# Reading the interface between a minibinder and the Erp1 GOLD domain

Our starting design is a 72-residue minibinder that lays two strands against the GOLD domain of Erp1 from Saccharomyces cerevisiae. All structures here are models, and computation, with no measurement, decides whether a mutation helps binding, harms it or leaves it alone.

Target sequence: RKCFHKELSKGTLFQATYKAQIYDDQLQNYRDAGAQDFGVLIDIEETFDDNHLVVHQKGSASGDLTFLASDSGEHKICIQPEAGGWLIKAKTKIDVEFQV

Starting design: SIRVSFEEEVIDVNFEQALRILLFLYELLRREGDKLSERERREIIRMMLSIMELMLEIMERPEEEEEEEEEI

Predicted structure:
């Protein structure tokens, strides 16, 4: 789980795009992850308000996030892979691009 | 824009749930084993061994906090 801290002003539009890859043992390399592999969970918390959760987005292996800050303050944006299976062990790589 | 890349290991194993699966597979072999082909029995046994191996890895893994933090 990788978390990012950003100061946002009320009314600021925060945007990010992400893409996940999964390590394929047959290829001995990463490949693009599909819907059958895993999803990506994005949480946004208002740290100034006892880490109040304002976004809990479960998405596919690639996608985007658009968030409008309702209050000024430091936000904690956390991104992690979320397995869809009940017995999974996988190496993942996540690329994120924040629009500033 | 700011671009960040990071690697994560996904482990989605519930020990209690894995044990329930093992018991289900054991019971399947005990009750229906004679009705299964040799290949089917071997496959079930292989699945059970894989589940046990994964459960052992989790039991041996030290508690890890995998949260990394960064300002953007």
């Amino acid at each position: 789980r990788k978390c990012f801290h950003k100061e946002l002003s009320k009314g600021t539009l925060f945007q990010a795009t992400y893409k996940a890859q999964i390590y394929d043992d047959q290829l001995q390399n990463y490949r693009d992850a599909g819907a059958q592999d895993f999803g990506v969970l994005i949480d946004i918390e208002e740290t100034f308000d006892d880490n109040h959760l304002v976004v809990h987005q479960k998405g596919s292996a690639s996608g985007d996030l658009t968030f409008l800050a309702s209050d000024s303050g430091e936000h904690k944006i956390c991104i992690q892979p979320e397995a869809g299976g009940w017995l999974i062990k996988a190496k993942t790589k996540i690329d994120v691009e924040f629009q500033v | 824009s700011i671009r960040v890349s990071f690697e994560e290991e996904v482990i989605d194993v519930n020990f209690e749930q894995a044990l329930r699966i093992l018991l289900f597979l054991y019971e399947l072999l005990r009750r229906e084993g004679d009705k299964l082909s040799e290949r089917e029995r071997r496959e079930i046994i292989r699945m059970m061994l894989s589940i046990m191996e994964l459960m052992l890895e989790i039991m041996e893994r030290p508690e890890e906090e995998e949260e990394e933090e960064e300002e953007i």

The binder's first strand pairs, backbone to backbone, with the target from Ile88 to Phe98. Its glutamate-rich second strand pairs with target Arg1 to His5 and forms salt bridges to nearby lysines. Two binder helices rest against target Trp86, Leu87 and Lys89. Each mutant is built on the best binder so far, which we call the template.

## 1. I2M, E9Q, I72T

Does the I2M, E9Q, I72T mutant retain, exceed or fall short of the starting design's binding?

Prediction: It falls short. Binder Ile2 lies against target Phe98 and Val100, and binder Ile72 sits among target Phe4, Phe14 and Phe98, whereas binder Glu9 hardly reaches the target. Threonine may be too polar for that aromatic cluster, but the mutant cannot be placed reliably enough to check.

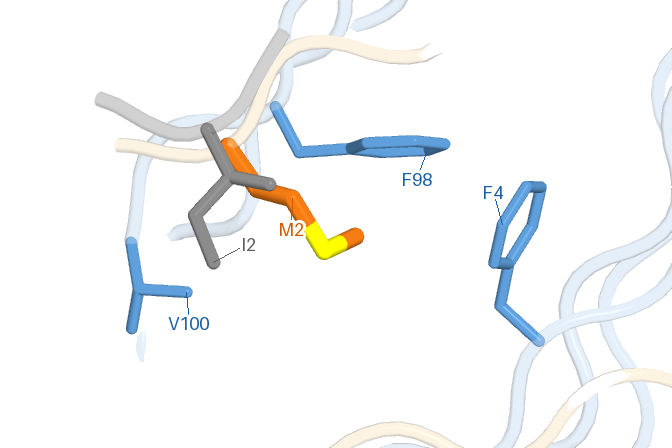
I2M, with the old side chain in gray, the new in orange, and target Phe4, Phe98 and Val100 in blue. The close-ups each come from a single predicted structure, whose polar contacts are dashed; the description keeps to bonds found in a majority of the models.

## 2. V4I, F6Y, E8K

Can we make V4I, F6Y and E8K without losing binding?

Prediction: Yes, binding should hold steady. Binder Ile4 touches target Phe4, as valine does. Binder Lys8 loses glutamate's hydrogen bond to the backbone of target Arg1, but binder Tyr6 gains one, perhaps compensating. The template stays.

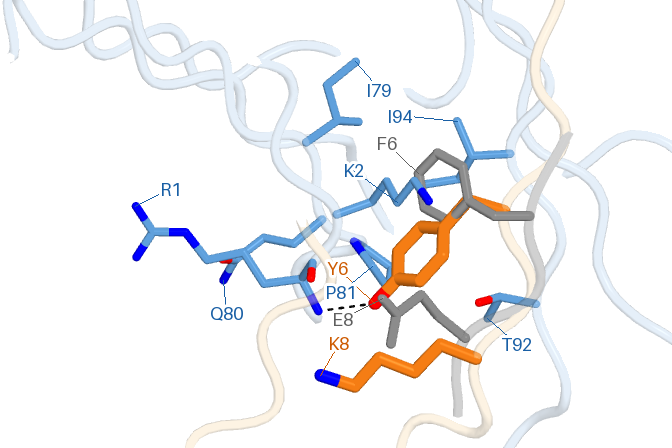
F6Y and E8K near target Arg1, Lys2, Pro81 and Ile94.

## 3. V4Y, E8T, I21Y

How does the V4Y, E8T, I21Y mutant compare with the template in affinity?

Prediction: It probably falls short. Two compact hydrophobic side chains, facing target Phe4 and Trp86, become large rings, while binder position 8 shortens. Crowding is plausible, but there is no dependable model of this complex.

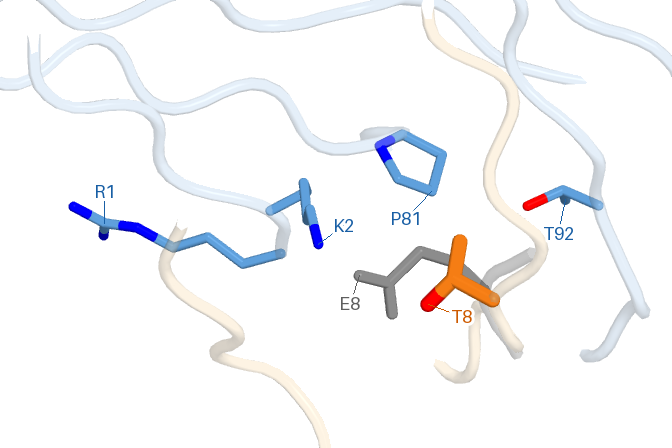
E8T near target Arg1, Pro81 and Thr92.

## 4. S1M, L54Y, I72Y

Are S1M, L54Y and I72Y likely to strengthen binding?

Prediction: No, they should weaken it. Binder Ser1 hydrogen-bonds to target Glu97, which methionine's side chain cannot do. Binder Leu54 and Ile72 occupy hydrophobic spots where tyrosine may fit poorly. With no clear placement for the mutant, all three remain suspects.

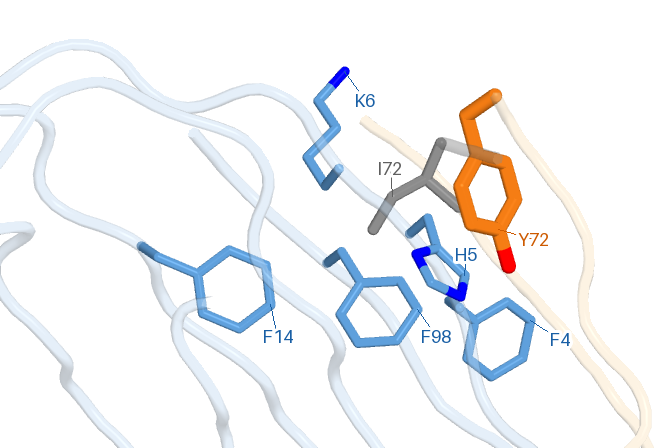
I72Y near target Phe4, Lys6, Phe14 and Phe98.

## 5. V4I, F6Y, V10F

Is the V4I, F6Y, V10F mutant worse at binding than the template?

Prediction: No, it is better. Binder Val10 touches target Pro81 and Ala83, whereas the phenylalanine spreads across target Phe38, Pro81, Ile88 and Thr92. Binder Ile4 also reaches target Phe98, and binder Tyr6 exchanges target Ile79 for Phe4. Burying more nonpolar surface is a reasonable explanation, although no mutation is tested alone here. All three enter the template.

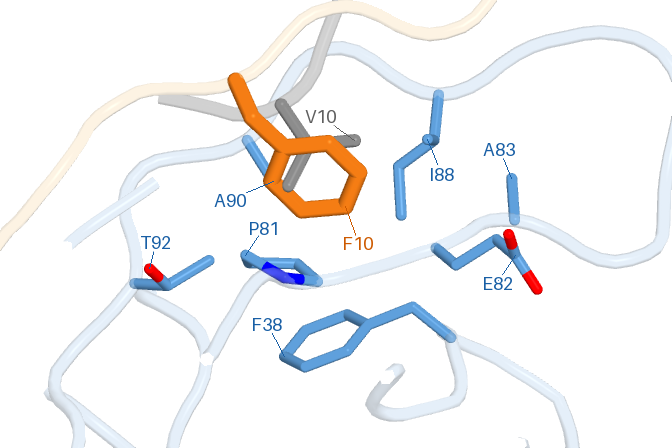
V10F near target Phe38, Pro81, Ile88 and Thr92.

## 6. E8Y

Does E8Y retain, exceed or fall short of the new template's binding?

Prediction: It falls short. The tyrosine keeps the strand pairing with target Thr92 and lies against target Arg1, Gln80 and Pro81, but loses glutamate's hydrogen bond to the Arg1 backbone. Binder Ile4 and Glu7 also shed contacts, suggesting that a ring here disturbs the strand's fit.

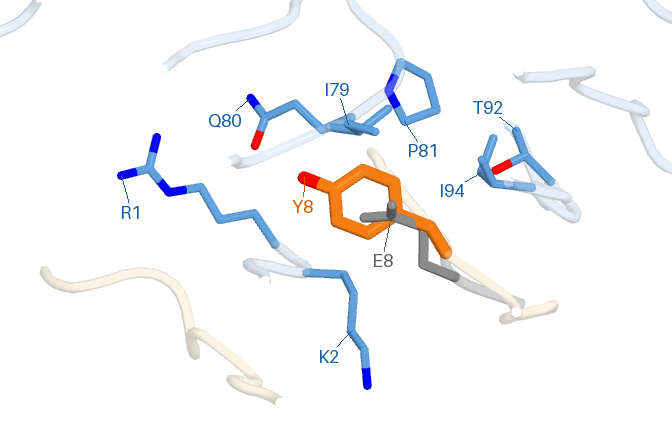
E8Y near target Arg1, Gln80, Pro81 and Thr92.

## 7. I4V, I21M

Can we introduce I4V and I21M without worrying about binding?

Prediction: Yes, it should stay about the same. Binder Val4 keeps target Phe4 but loses Phe98. In the first helix, binder Met21 keeps target Trp86 and adds Ile88. Both swaps preserve hydrophobic character, which may be why they are tolerated. Neither is carried forward.

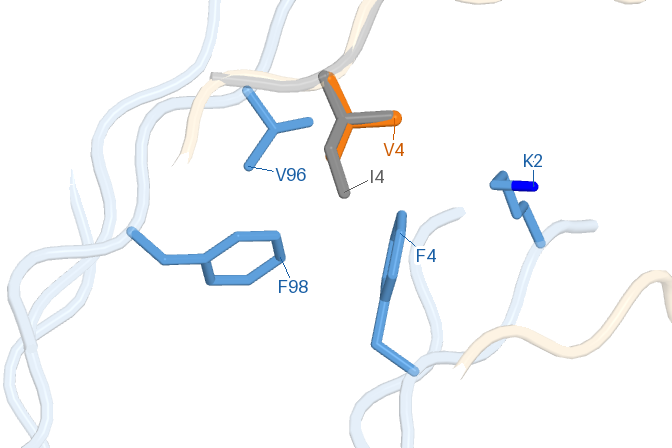
I4V near target Phe4, Val96 and Phe98.

## 8. Y6F, E8M, F10V

Where do Y6F, E8M and F10V leave affinity relative to the template?

Prediction: Below it. Binder positions 6 and 10 revert to their starting residues, removing the ring that reaches target Phe38 and Ile88. Methionine also removes the carboxylate that bonds to target Arg1. Either loss could matter, but the mutant has no trustworthy bound structure.

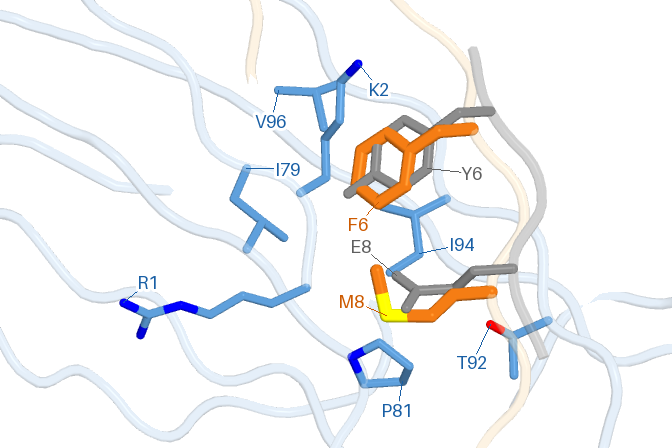
E8M and Y6F near target Arg1, Lys2, Pro81 and Ile94.

## 9. E8V, D12G, I51Y

Should we expect E8V, D12G and I51Y to strengthen binding?

Prediction: No, we should expect weaker binding. The strand stays paired, but binder positions 8 and 12 lose their hydrogen bonds to the backbones of target Arg1 and Ala83. In the second helix, binder position 51 shifts from target Trp86 to Ile88. Glycine may also loosen the strand, though we cannot separate these effects.

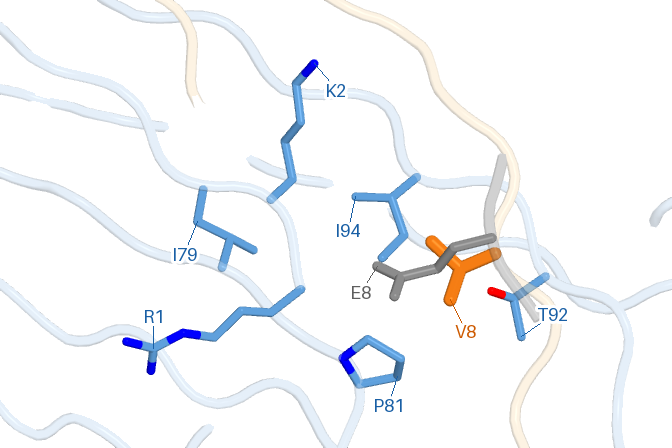
E8V near target Arg1, Pro81 and Thr92.

## 10. E8N, N14F

Does the E8N, N14F mutant bind worse than the template?

Prediction: Yes, far worse. Binder Asn14, in the loop after the first strand, rests on target Trp86 and shares a backbone hydrogen bond with it. Asparagine adopts turn shapes that phenylalanine disfavors, so the loop may suffer. Shortening binder Glu8 could contribute too, and no convincing complex emerges to settle it.

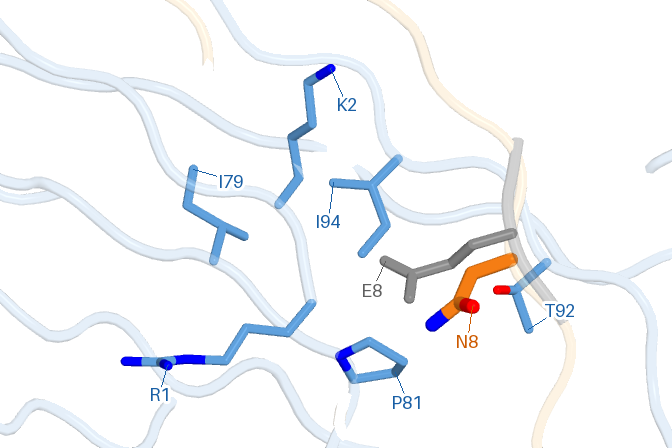
E8N near target Arg1, Pro81 and Thr92.

## 11. I2V, D12S

Does the I2V, D12S mutant match, exceed or fall short of the template's binding?

Prediction: It exceeds it. Binder Val2 gives up target Val100, and binder Ser12 loses aspartate's packing and hydrogen bond with target Ala83. Both keep their backbone pairing. These contacts do not explain the gain, though serine may cost less to shield from water than charged aspartate. Both mutations join the template.

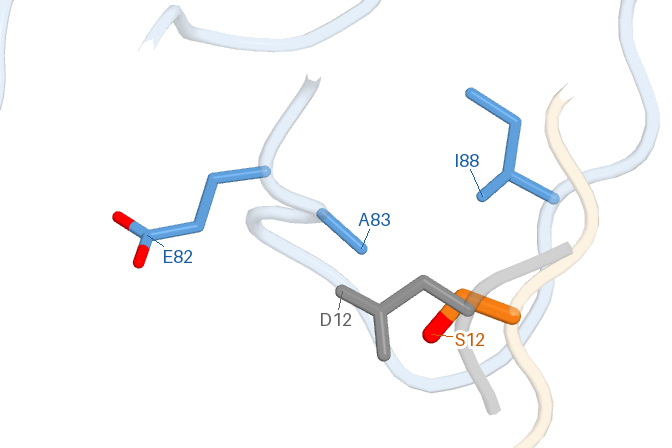
D12S near target Glu82, Ala83 and Ile88.

## 12. I4S, E8V, F10I

Can we make I4S, E8V and F10I without sacrificing binding?

Prediction: Yes, binding should hold. Binder Ile10 still covers target Phe38, Pro81 and Ile88, suggesting that this patch does not require a ring. Binder Val8 loses the hydrogen bond to target Arg1, while binder Ser4 gains one to target Lys2. Gains and losses may cancel, and we keep the template.

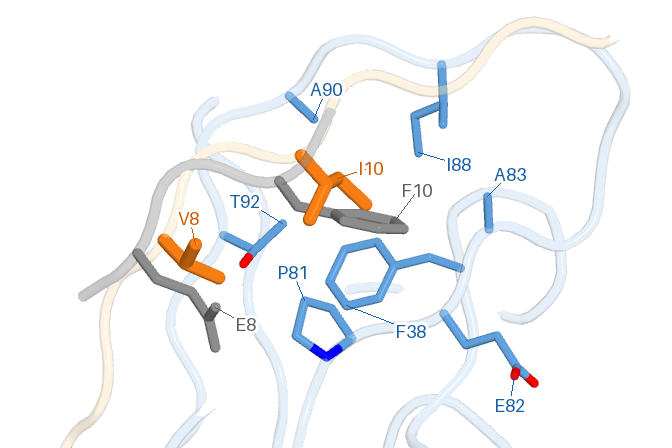
F10I and E8V near target Phe38, Pro81, Ile88 and Thr92.

## 13. S5I, Y6G, E67Q

How does affinity with S5I, Y6G and E67Q compare with the template's?

Prediction: It falls far short. Binder Ser5 hydrogen-bonds to target Asp95, binder Tyr6 covers target Lys2, Phe4 and Ile94, and binder Glu67 forms salt bridges with target Arg1 and Lys76. Removing hydroxyl, ring and charge together plausibly undermines both strands, although the mutant's position is too uncertain to inspect.

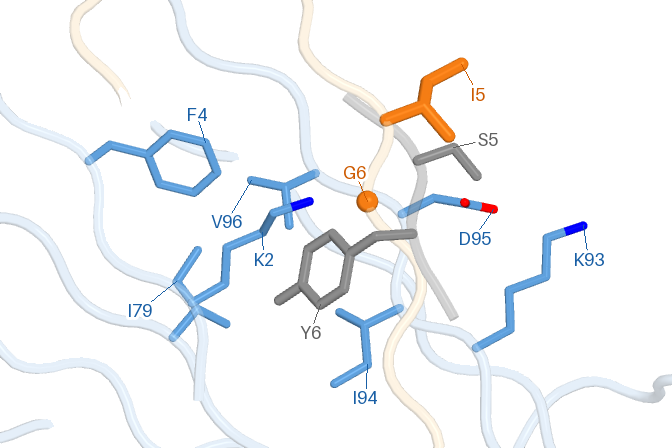
Y6G and S5I near target Lys2, Phe4, Ile94 and Asp95.

## 14. I4V, S5T, V13L

Are I4V, S5T and V13L likely to tighten binding?

Prediction: No, they should loosen it. Binder Thr5 touches target Lys93 instead of bonding to Asp95, and binder Val4 loses target Phe98. Binder Leu13 adds target Trp86, while binder Arg3 moves its salt bridge from target Glu97 to Asp95. Even conservative swaps seem able to unsettle this strand when combined.

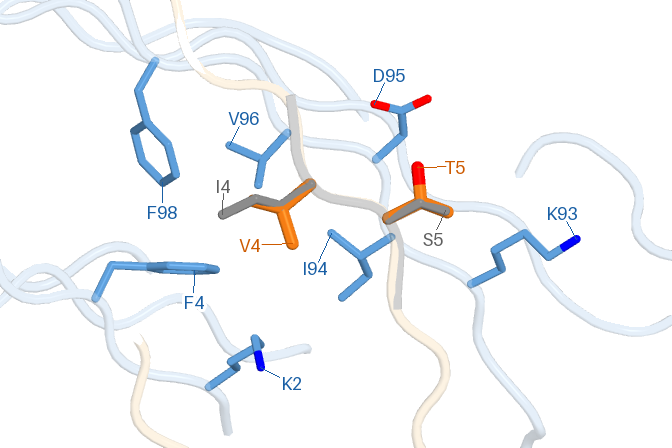
I4V and S5T near target Phe4, Lys93, Asp95 and Phe98.

## 15. Y6F

Is Y6F worse at binding than the template?

Prediction: No, they are comparable. Binder Phe6 keeps target Lys2 and Ile94 and trades target Phe4 for Ile79. This single mutation suggests that the hydroxyl adds little. Tyrosine stays in the template.

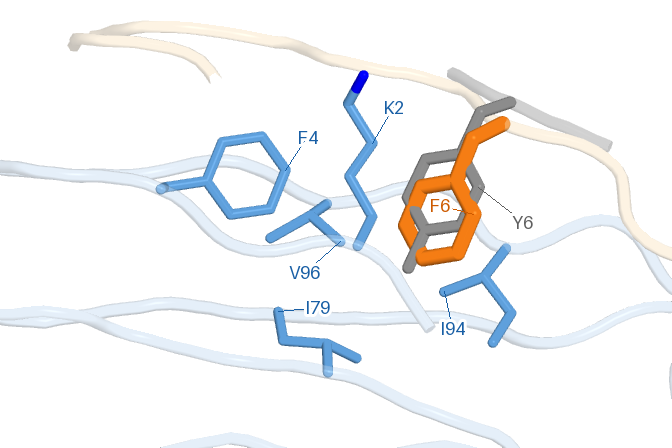
Y6F near target Lys2, Phe4, Ile79 and Ile94.

## 16. S12D, V13F

With S12D and V13F, does binding match, exceed or fall short of the template's?

Prediction: It falls short. Binder Asp12 regains its hydrogen bond to target Ala83, but binder Phe10 loses target Glu82, Ala83 and Ile88. Binder Phe13, despite its size, still touches only target Leu87. This fits a preference for serine over aspartate at position 12, though each comparison includes a second mutation.

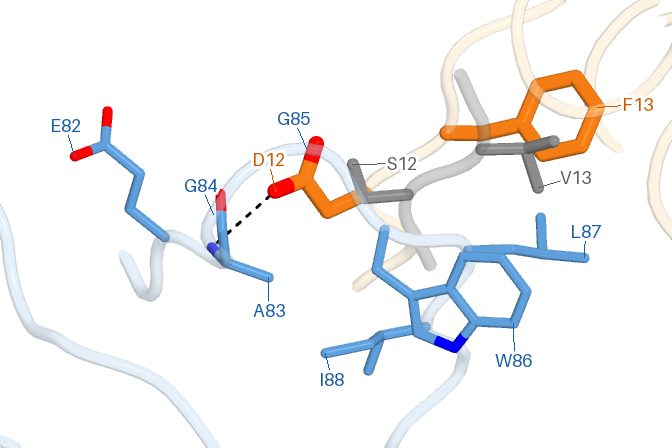
S12D and V13F near target Ala83, Leu87 and Ile88.

## 17. I4A

Can we make I4A without losing binding?

Prediction: Yes, binding should even improve slightly. Binder Ala4 loses target Phe98 but keeps Phe4 and the pairing with Val96. Nearby, binder Tyr6 gains contact with target Arg1 and a hydrogen bond to the Ile79 backbone. The smaller side chain may let the strand settle more comfortably. Alanine enters the template.

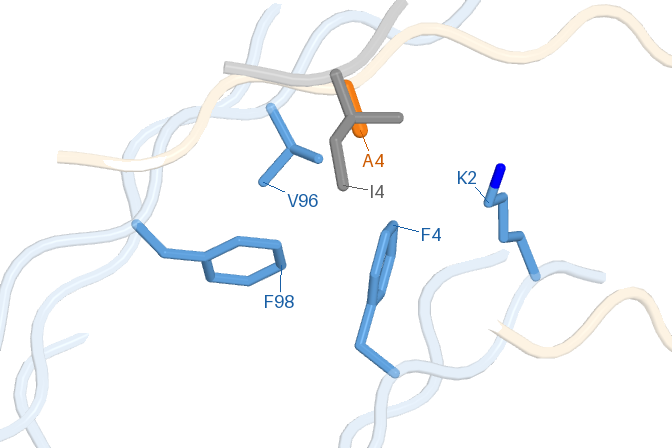
I4A near target Lys2, Phe4, Val96 and Phe98.

## 18. A4V, I51V

How does the A4V, I51V mutant compare with the template in affinity?

Prediction: It falls short. Binder Val4 reaches nothing that alanine misses, and binder Tyr6 loses its new contacts with target Arg1 and Ile79. Binder Val51 no longer holds target Trp86. Extra bulk on the strand, shorter reach from the helix, or both may be responsible.

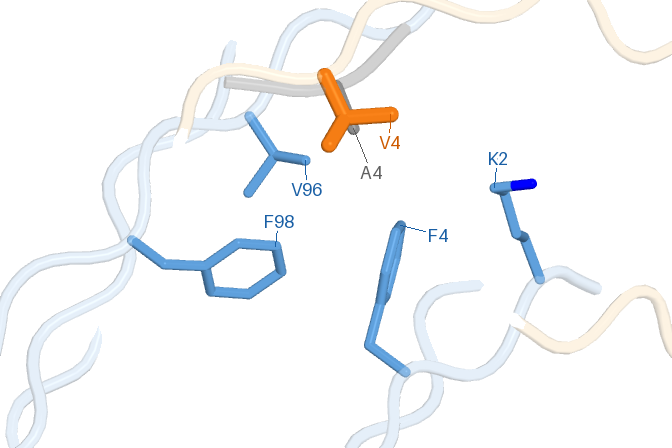
A4V near target Lys2, Phe4, Val96 and Phe98.

## What the target asks of a binder

The best design is mutant 17, carrying I2V, V4A, F6Y, V10F and D12S relative to the start. It is predicted to bind far better than the starting design, with moderate confidence in the modelled interface.

Final design: SVRASYEEEFISVNFEQALRILLFLYELLRREGDKLSERERREIIRMMLSIMELMLEIMERPEEEEEEEEEI

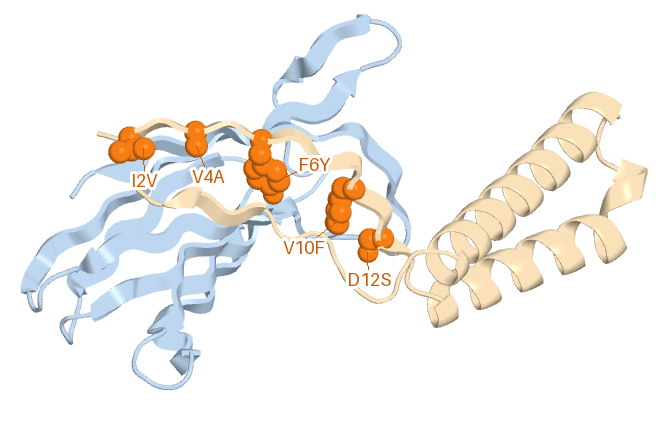
The final complex, with the target in pale blue, the binder in pale orange and the side chains that differ from the start as orange spheres.

The predictions favor a binder that pairs with both target strands. On the binder's first strand, they favor small alanine at position 4, by a slight margin, either tyrosine or phenylalanine at 6, and a sizeable hydrophobic residue at 10, facing target Pro81 and Ile88. Binder Val2 and Ser12 are favored as a pair. Glutamate remains a sound choice at 8, where tyrosine hurts, although lysine and valine are tolerated in some combinations.

The favored models also keep binder Ser5 beside target Asp95, binder Asn14 and Ile51 against target Trp86, binder Glu67 to Glu70 along the target's basic residues, and binder Ile72 in its aromatic cluster. The predictions discourage glycine in the first strand and aromatic replacements at binder positions 4, 13, 14, 51 and 72, though these warnings all come from mutants with several changes.